# Mutating a minibinder against a MarR family regulator

The target was a DNA-binding MarR family transcriptional regulator.

Target sequence: MTSMPPEERIGSHVKRAEQALLAAKNAALKPAAVTVPQYAALLWLSEKPGISAAALARLCGVTPPTMNTVLKNLQERALIERTPHEWHRNVLETRLTEEGRAAMELADAGAVRVERALAAAFSTQERDQLISLLGRCAEVLDAQR

Starting binder sequence: GEEEFRKKIEALLATIERLIAEGEALNRSGMERDWFEALKKILRRLREALKGANGEELKKIYKTAKLLYRAAKEKKKIAREDLEARRRNGLPT

Predicted starting complex, target first:
């Protein structure tokens, strides 16, 4: 018995769809002048002000060194502020500036446009099923760790 | 001074408003509606913030306005290019 052909692997199709999604989002984010990882960081900071860099890395699905580079760039562009935590002095709190919020909002409009185009390719039932099935994929794979 | 800087910001916001209106007119497909709504939302927020802003607040408003200006210009350009491409390919405009 030979190995499983790539076209039969659920993982191959997930990877291809993710790559297409990232490419579409990167193109859509161009007017906001942020990358997908930068947008993801700004979005999560808008939802969870003061979150640590380590927690942000986990939420964005990037390594801590990668997140550190993203945050450094955003800070240099004055899109975020990093200040000492009030009661955990070794921790920096990260917050959006007004310019960062504007950049996030513009990028989000681009990301939502991509999501609307994607959703329009499916019926409501197909969309709900796809989301559910992808959720099951994540649960099964998490159990393999 | 501060009064001159405030007038500079007001002129920039007016230019942004014109760019948004021009871009919306070019957005015949409606594909960029979320972008133009976001631009308008941010513009309204900046105009409100400008009321009574001190010198430091003016600097922050100006930085955000420059971001908005660049975004409005880029999105208008994209809307124009999309319209021209649709016309070349015989797609609805």
């Amino acid at each position: 018995m030979t190995s499983m052909p790539p076209e039969e692997r659920i993982g191959s199709h997930v990877k291809r769809a993710e790559q297409a999604l990232l490419a579409a989002k990167n193109a859509a984010l161009k007017p906001a002048a942020v990358t997908v990882p930068q947008y993801a960081a700004l979005l999560w900071l808008s939802e969870k002000p003061g979150i640590s860099a380590a927690a942000l890395a986990r939420l964005c699905g990037v390594t801590p060194p990668t997140m550190n580079t993203v945050l450094k760039n955003l800070q240099e562009r004055a899109l975020i502020e990093r200040t000492p935590h009030e009661w955990h002095r070794n921790v920096l709190e990260t917050r959006l500036t007004e310019e960062g919020r504007a950049a996030m909002e513009l990028a989000d409009a681009g990301a939502v446009r991509v999501e609307r185009a994607l959703a329009a390719a499916f019926s409501t039932q197909e969309r709900d099923q796809l989301i559910s099935l992808l959720g099951r994929c994540a649960e099964v794979l998490d159990a393999q760790r | 001074g501060e009064e001159e800087f405030r007038k500079k910001i007001e002129a920039l916001l007016a230019t942004i408003e014109r760019l948004i209106a021009e871009g919306e007119a070019l957005n015949r497909s409606g594909m960029e509606r979320d972008w133009f709504e976001a631009l308008k939302k941010i513009l309204r927020r900046l105009r409100e913030a400008l009321k009574g802003a001190n010198g430091e607040e003016l600097k922050k408003i100006y930085k955000t306005a420059k971001l908005l200006y660049r975004a409005a210009k880029e999105k208008k350009k994209i809307a124009r290019e999309d319209l021209e491409a649709r016309r070349r390919n015989g797609l609805p405009t």

Nothing was measured in a lab: every structure and outcome here is a computer prediction.

## 1. W35E

Trp35, in the binder's second helix, lay against the target's Pro31, Leu106, Ala109 and Gly110. With W35E, predicted affinity improved, and this variant became the current lead.

Glu35 still touched Ala109 and Gly110, and it added packing and a salt bridge with target Arg113. A long side chain able to pair with a nearby charge probably suited this spot better than a bulky ring.

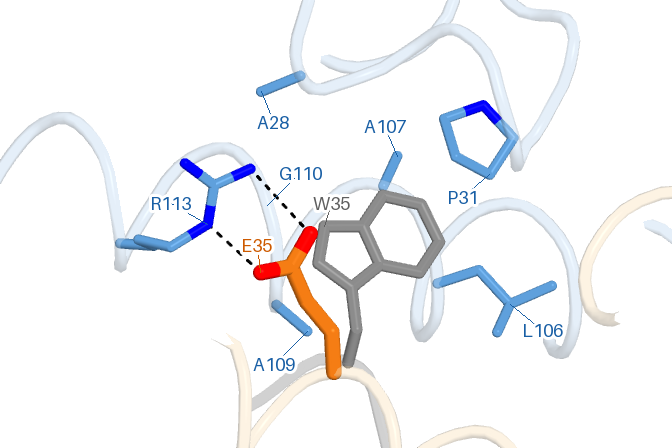
W35E, with the old side chain in gray, the new one in orange, and target residues including Ala109, Gly110 and Arg113 in blue. In every panel, a dashed line is a polar contact in that particular model; the text goes by what most predictions agree on, which may be fewer bonds.

## 2. K63L

Lys63, in the binder's third helix, rested on target Glu99. If given K63L, the binder was expected to bind equally well, so the current lead stayed.

Leu63 also touched Glu99, suggesting that this contact did not need a positive charge.

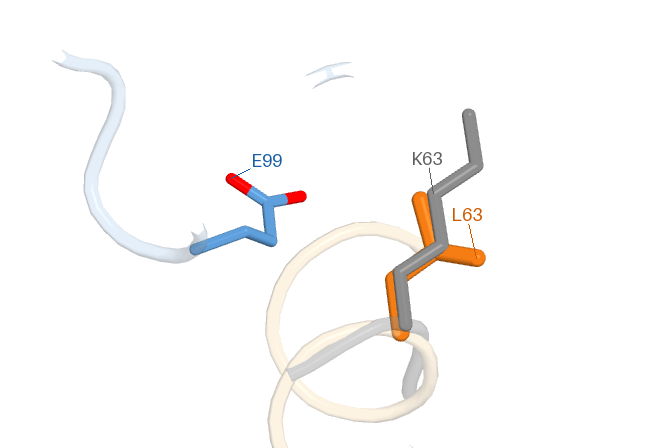
K63L beside target Glu99.

## 3. L91G

Leu91 sat in a loop near the binder's C terminus, with no lasting target contact. By the model's reckoning, L91G bound as well as the current lead, and it was not kept.

Gly91 made no steady contact either, so the lost side chain had probably contributed little.

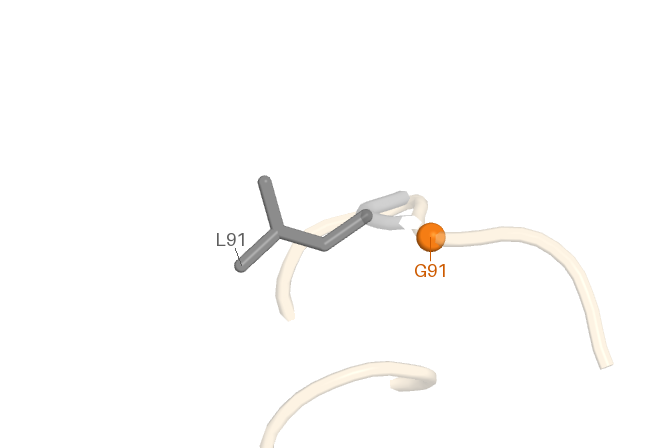
L91G, with no target residue close enough to draw.

## 4. A71W

In the current lead, Ala71 of the third helix touched target Pro31. Predicted affinity for A71W was severely compromised.

Trp71 reached the target's Ala32, Ala102, Ala103 and Leu106, while binder Ile42 lost its contact with Leu106. The large ring may have crowded a snug interface. Touching more residues need not mean fitting better.

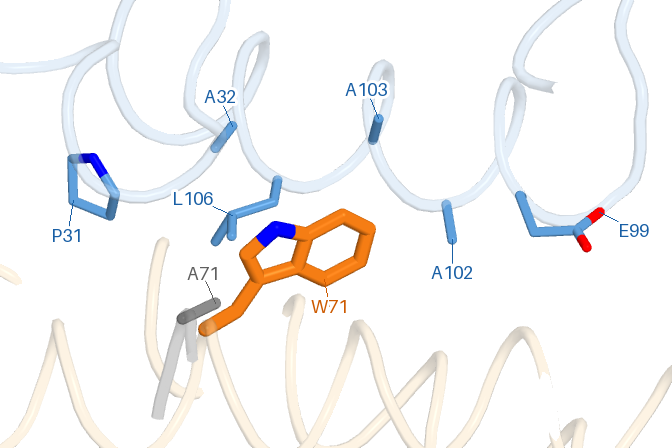
A71W among target residues including Pro31, Ala32, Ala103 and Leu106.

## 5. R45N

Arg45, in the binder's second helix, formed salt bridges with the target's Glu98 and Glu105. With R45N in place, the binder was expected to bind far worse.

Asn45 had no steady target contact. Short and neutral, it presumably lacked both the reach and the charge to engage the two glutamates.

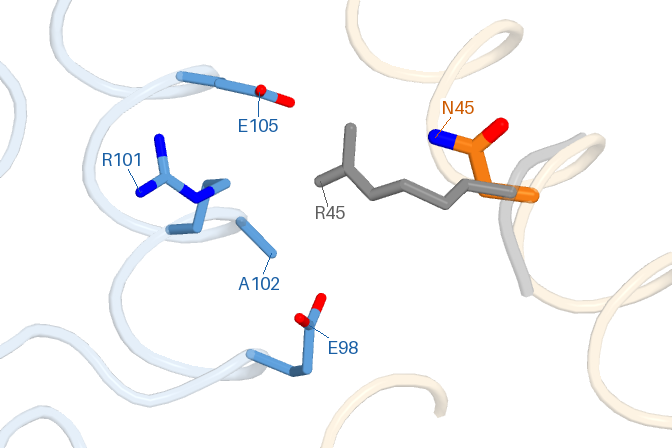
R45N with target Glu98, Arg101, Ala102 and Glu105.

## 6. D34N

Asp34, also in the binder's second helix, made a salt bridge with target Arg116. The model judged D34N as good a binder as the current lead, which was retained.

Asn34 only grazed the target's Ala109 and Arg116. The salt bridge seemed dispensable, as ion pairs can be when water competes for both partners.

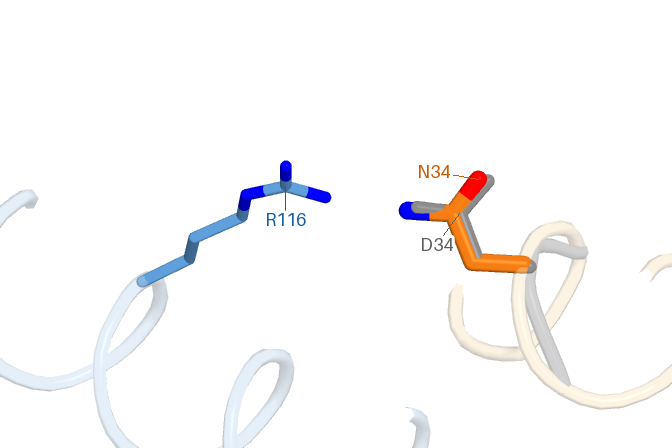
D34N beside target Arg116.

## 7. E74W

Glu74, in the binder's third helix, leaned on the target's Lys30 and Pro31. Computed affinity for E74W was essentially unaltered, and the mutation was left behind.

Trp74 touched the same two residues, and binder Leu67 gained contact with target Leu106. The site appeared to accept very different side chains.

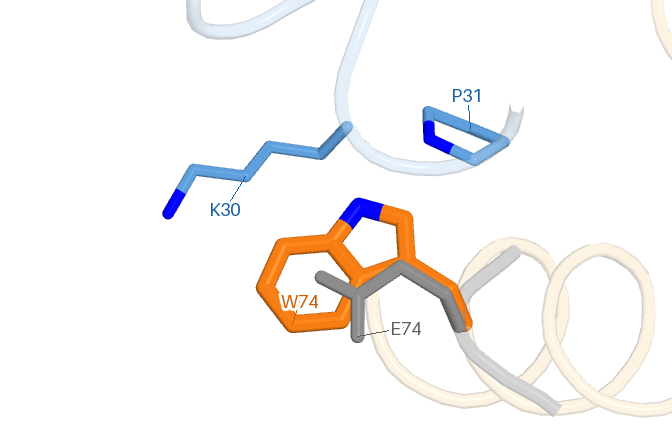
E74W with target Lys30 and Pro31.

## 8. R45H

R45H replaced the binder arginine that bridged target Glu98 and Glu105. If this mutation was made, binding was predicted to be much worse.

The model could not place this variant on the target with confidence, so no contacts could be read. Histidine is shorter than arginine and mostly uncharged at neutral pH, which likely made it a poor partner for the glutamates.

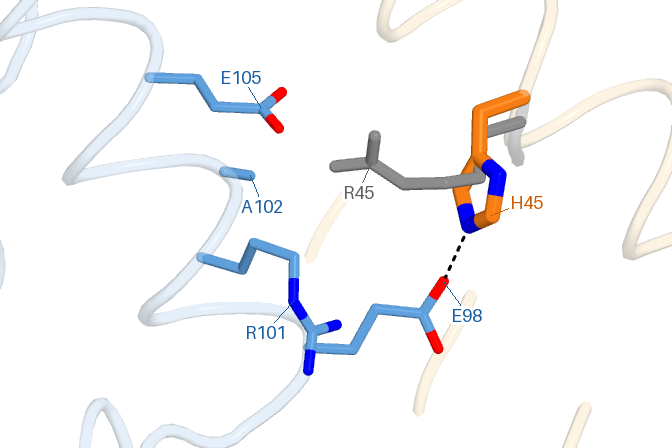
R45H with target Glu98, Arg101, Ala102 and Glu105.

## 9. M31W

Met31, in the loop before the binder's second helix, only brushed target Arg113. In the model's estimation, M31W was a far weaker binder than the current lead.

Trp31 lay against Arg113, and no other contact changed. The contacts did not explain the drop.

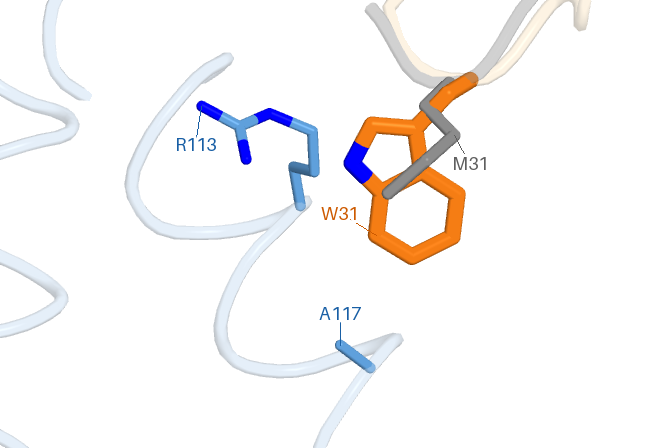
M31W near target Arg113 and Ala117.

## 10. D34K

D34K reversed the charge of binder Asp34, the salt-bridge partner of target Arg116. Predicted affinity was about the same, so the current lead kept Asp34.

The binder shifted, however, leaving Lys34 in faint contact with target Glu47. Binder Glu32 took over the bridge to Arg116, while binder Glu35 left the target's Ala109 and Gly110. New contacts may have offset the lost ones.

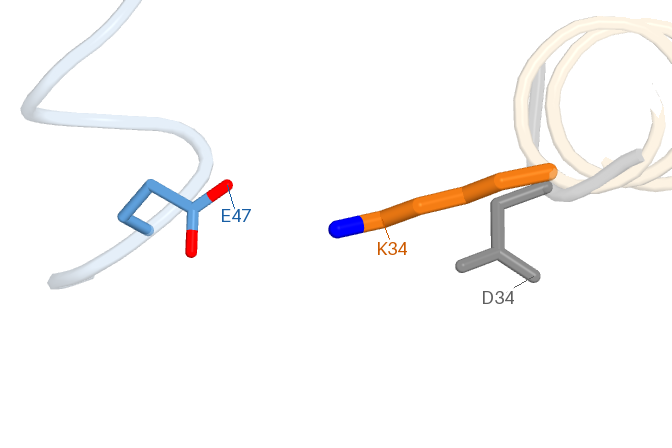
D34K near target Glu47, with the old binder laid onto the new pose.

## 11. L68F

Leu68, in the binder's third helix, nestled against target Leu106. Once L68F was made, the binder was expected to bind far less well.

No reliable arrangement of the complex emerged. Phenylalanine is also hydrophobic, so the trouble may have been fitting its larger, rigid ring.

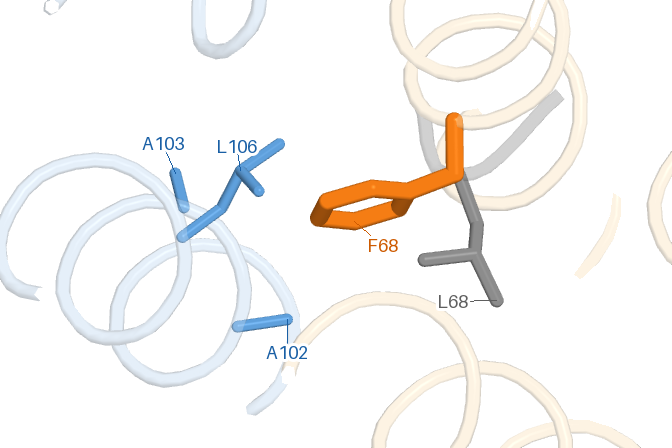
L68F with target Ala102, Ala103 and Leu106.

## 12. T64Y

Thr64, in the binder's third helix, touched target Glu99 and hydrogen-bonded to its backbone. The model rated T64Y a much weaker binder than the current lead.

Its position on the target was uncertain. Tyrosine carries its hydroxyl much farther out than threonine, so it plausibly lost the hydrogen bond while adding bulk where the proteins lay close.

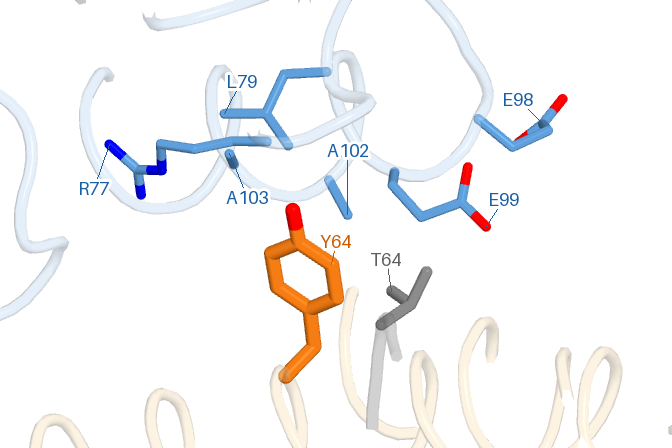
T64Y among target residues including Glu98, Glu99, Ala102 and Ala103.

## 13. E35K

Binder Glu35 touched the target's Ala109 and Gly110 and formed a salt bridge with its Arg113. Modelled affinity for E35K was roughly unchanged, and Glu35 stayed in the current lead.

The binder moved, and Lys35 paired with target Asp108. Binder Leu39 traded target Leu106 for Glu105. Finding another charged partner probably compensated for the reversal.

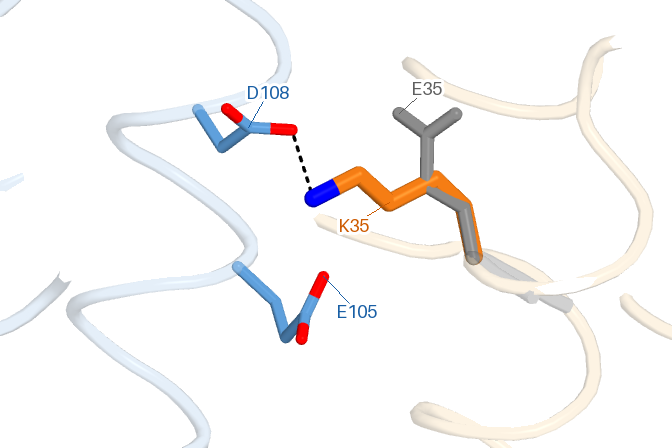
E35K with target Glu105 and Asp108, the old binder laid onto the new pose.

## 14. R47K

Arg47, in the binder's second helix, had no consistent contact with the target. With R47K, the binder was predicted to bind equally well, and the mutation was not adopted.

Lys47 likewise found no partner. Keeping the same charge outside the interface apparently mattered little.

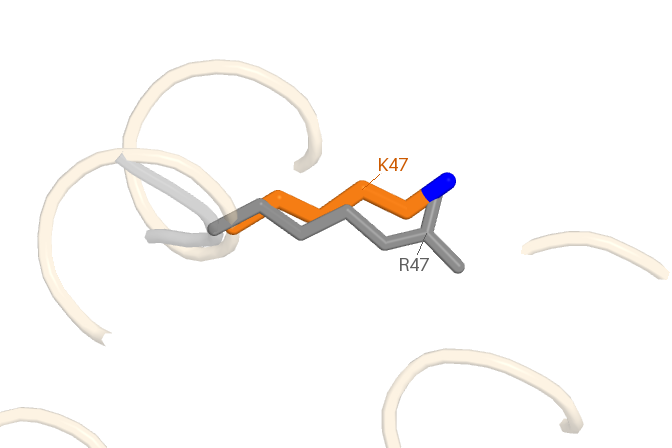
R47K, with no target residue near enough to show.

## 15. E32F

Glu32, in the loop before the binder's second helix, lay against target Arg113 but formed no salt bridge with it in the current lead. By the model's reckoning, E32F was a stronger binder, making E32F/W35E the current lead.

Phe32 also rested on Arg113, and an aromatic face may suit arginine through a cation–π interaction. Elsewhere, binder Ile78 gained contact with target Pro31, while a few contacts lapsed, including the salt bridge from binder Lys41 to target Glu105.

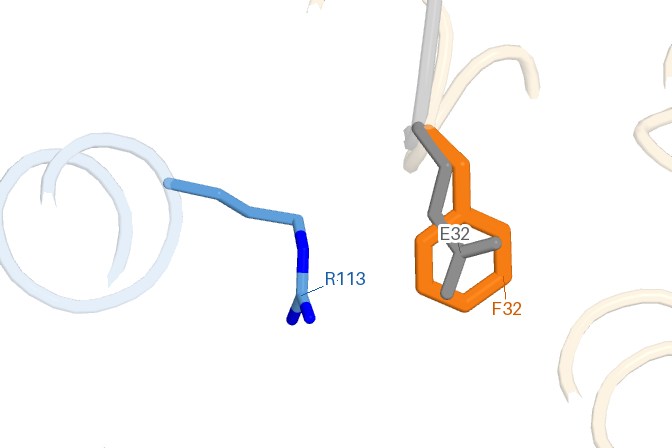
E32F beside target Arg113.

## 16. R45Y

Binder Arg45 still bridged the target's Glu98 and Glu105, though it sat near the like charge of target Arg101. Predicted affinity for R45Y was compromised.

Tyr45 held no steady contact. Like asparagine and histidine, it probably could not replace a long, positively charged side chain.

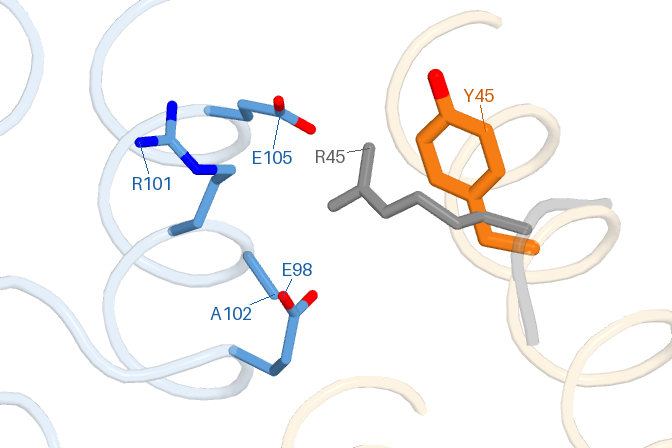
R45Y with target Glu98, Arg101, Ala102 and Glu105.

## 17. I42M

Ile42, in the binder's second helix, pressed against the target's Ala102 and Leu106. If given I42M, the binder was expected to bind worse.

Met42 kept only Ala102, and binder Arg45 lost its bridge to target Glu98. Branched isoleucine may have filled this space more firmly than flexible methionine.

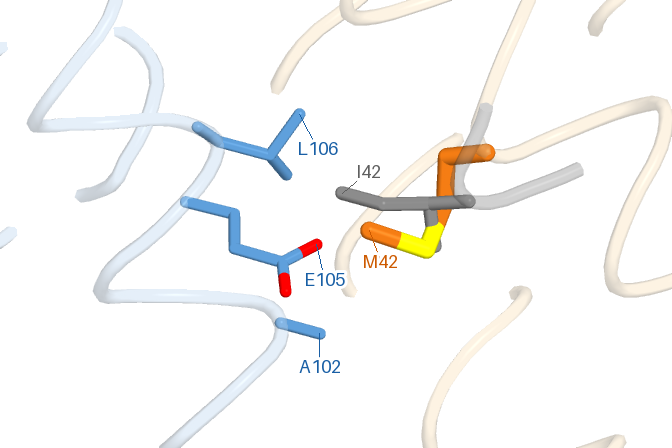
I42M with target Ala102, Glu105 and Leu106.

## 18. E35D

E35D shortened binder Glu35, which touched target Ala109, Gly110 and Arg113, by one carbon. The model judged this variant a weaker binder than the current lead.

Asp35 preserved the salt bridge with Arg113 but lost the packing on all three residues. Length therefore seemed to matter alongside charge.

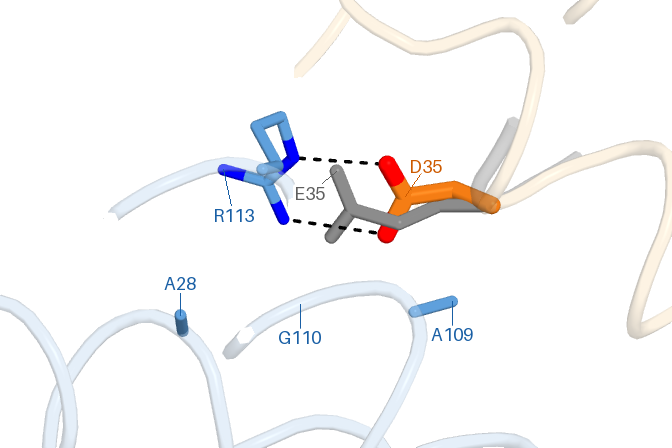
E35D with target Ala28, Ala109, Gly110 and Arg113.

## 19. E35W

E35W restored the binder's starting tryptophan, now alongside Phe32, in place of the glutamate that touched target Ala109, Gly110 and Arg113. Computed affinity fell sharply.

The model found no dependable placement for the binder. The result agreed with the first variant, again suggesting that a long, charged side chain suited position 35 better than a large ring.

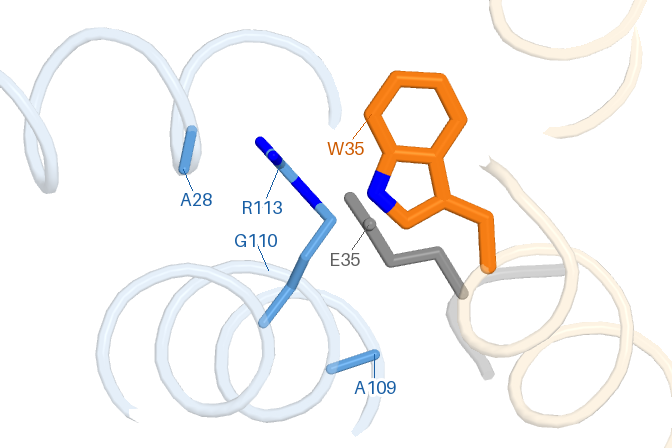
E35W with target Ala28, Ala109, Gly110 and Arg113.

## The final design and what the predictions favor

The best design was E32F/W35E. Its interface was modelled with confidence, and it was predicted to bind far better than the starting binder.

Final sequence: GEEEFRKKIEALLATIERLIAEGEALNRSGMFRDEFEALKKILRRLREALKGANGEELKKIYKTAKLLYRAAKEKKKIAREDLEARRRNGLPT

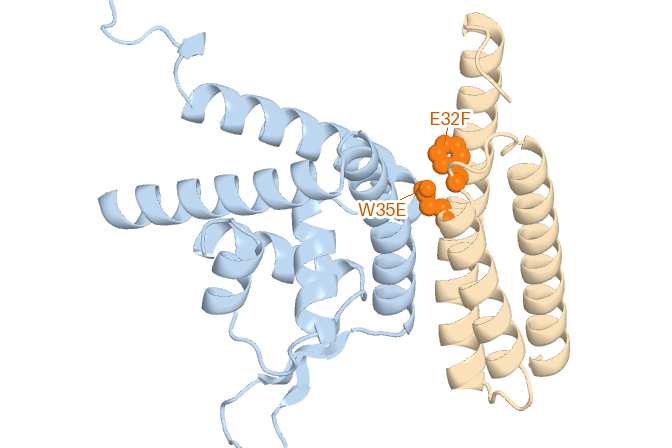
The whole final complex, with the target in pale blue, the binder in pale orange, and the side chains that differ from the start as orange spheres.

The predictions favored a binder that matched three neighboring patches on the target's helical surface. Around target Arg113, they preferred phenylalanine at binder position 32 and glutamate at 35, which combined packing with a salt bridge. Lysine at 35 did about as well in a shifted arrangement, whereas aspartate and tryptophan did worse.

On the nonpolar patch of target Pro31, Ala102 and Leu106, they favored the binder's aliphatic Ile42, Leu68 and small Ala71. At the acidic patch, they favored binder Arg45 bridging target Glu98 and Glu105, with compact binder Thr64 bonded to the backbone of target Glu99.

Binder positions 34, 47, 63, 74 and 91 tolerated the mutations tried, without gain. The changes to avoid, as modelled, were giving up Arg45, shortening Glu35 or returning it to tryptophan, putting methionine at 42, and placing large aromatic rings at 31, 64, 68 or 71.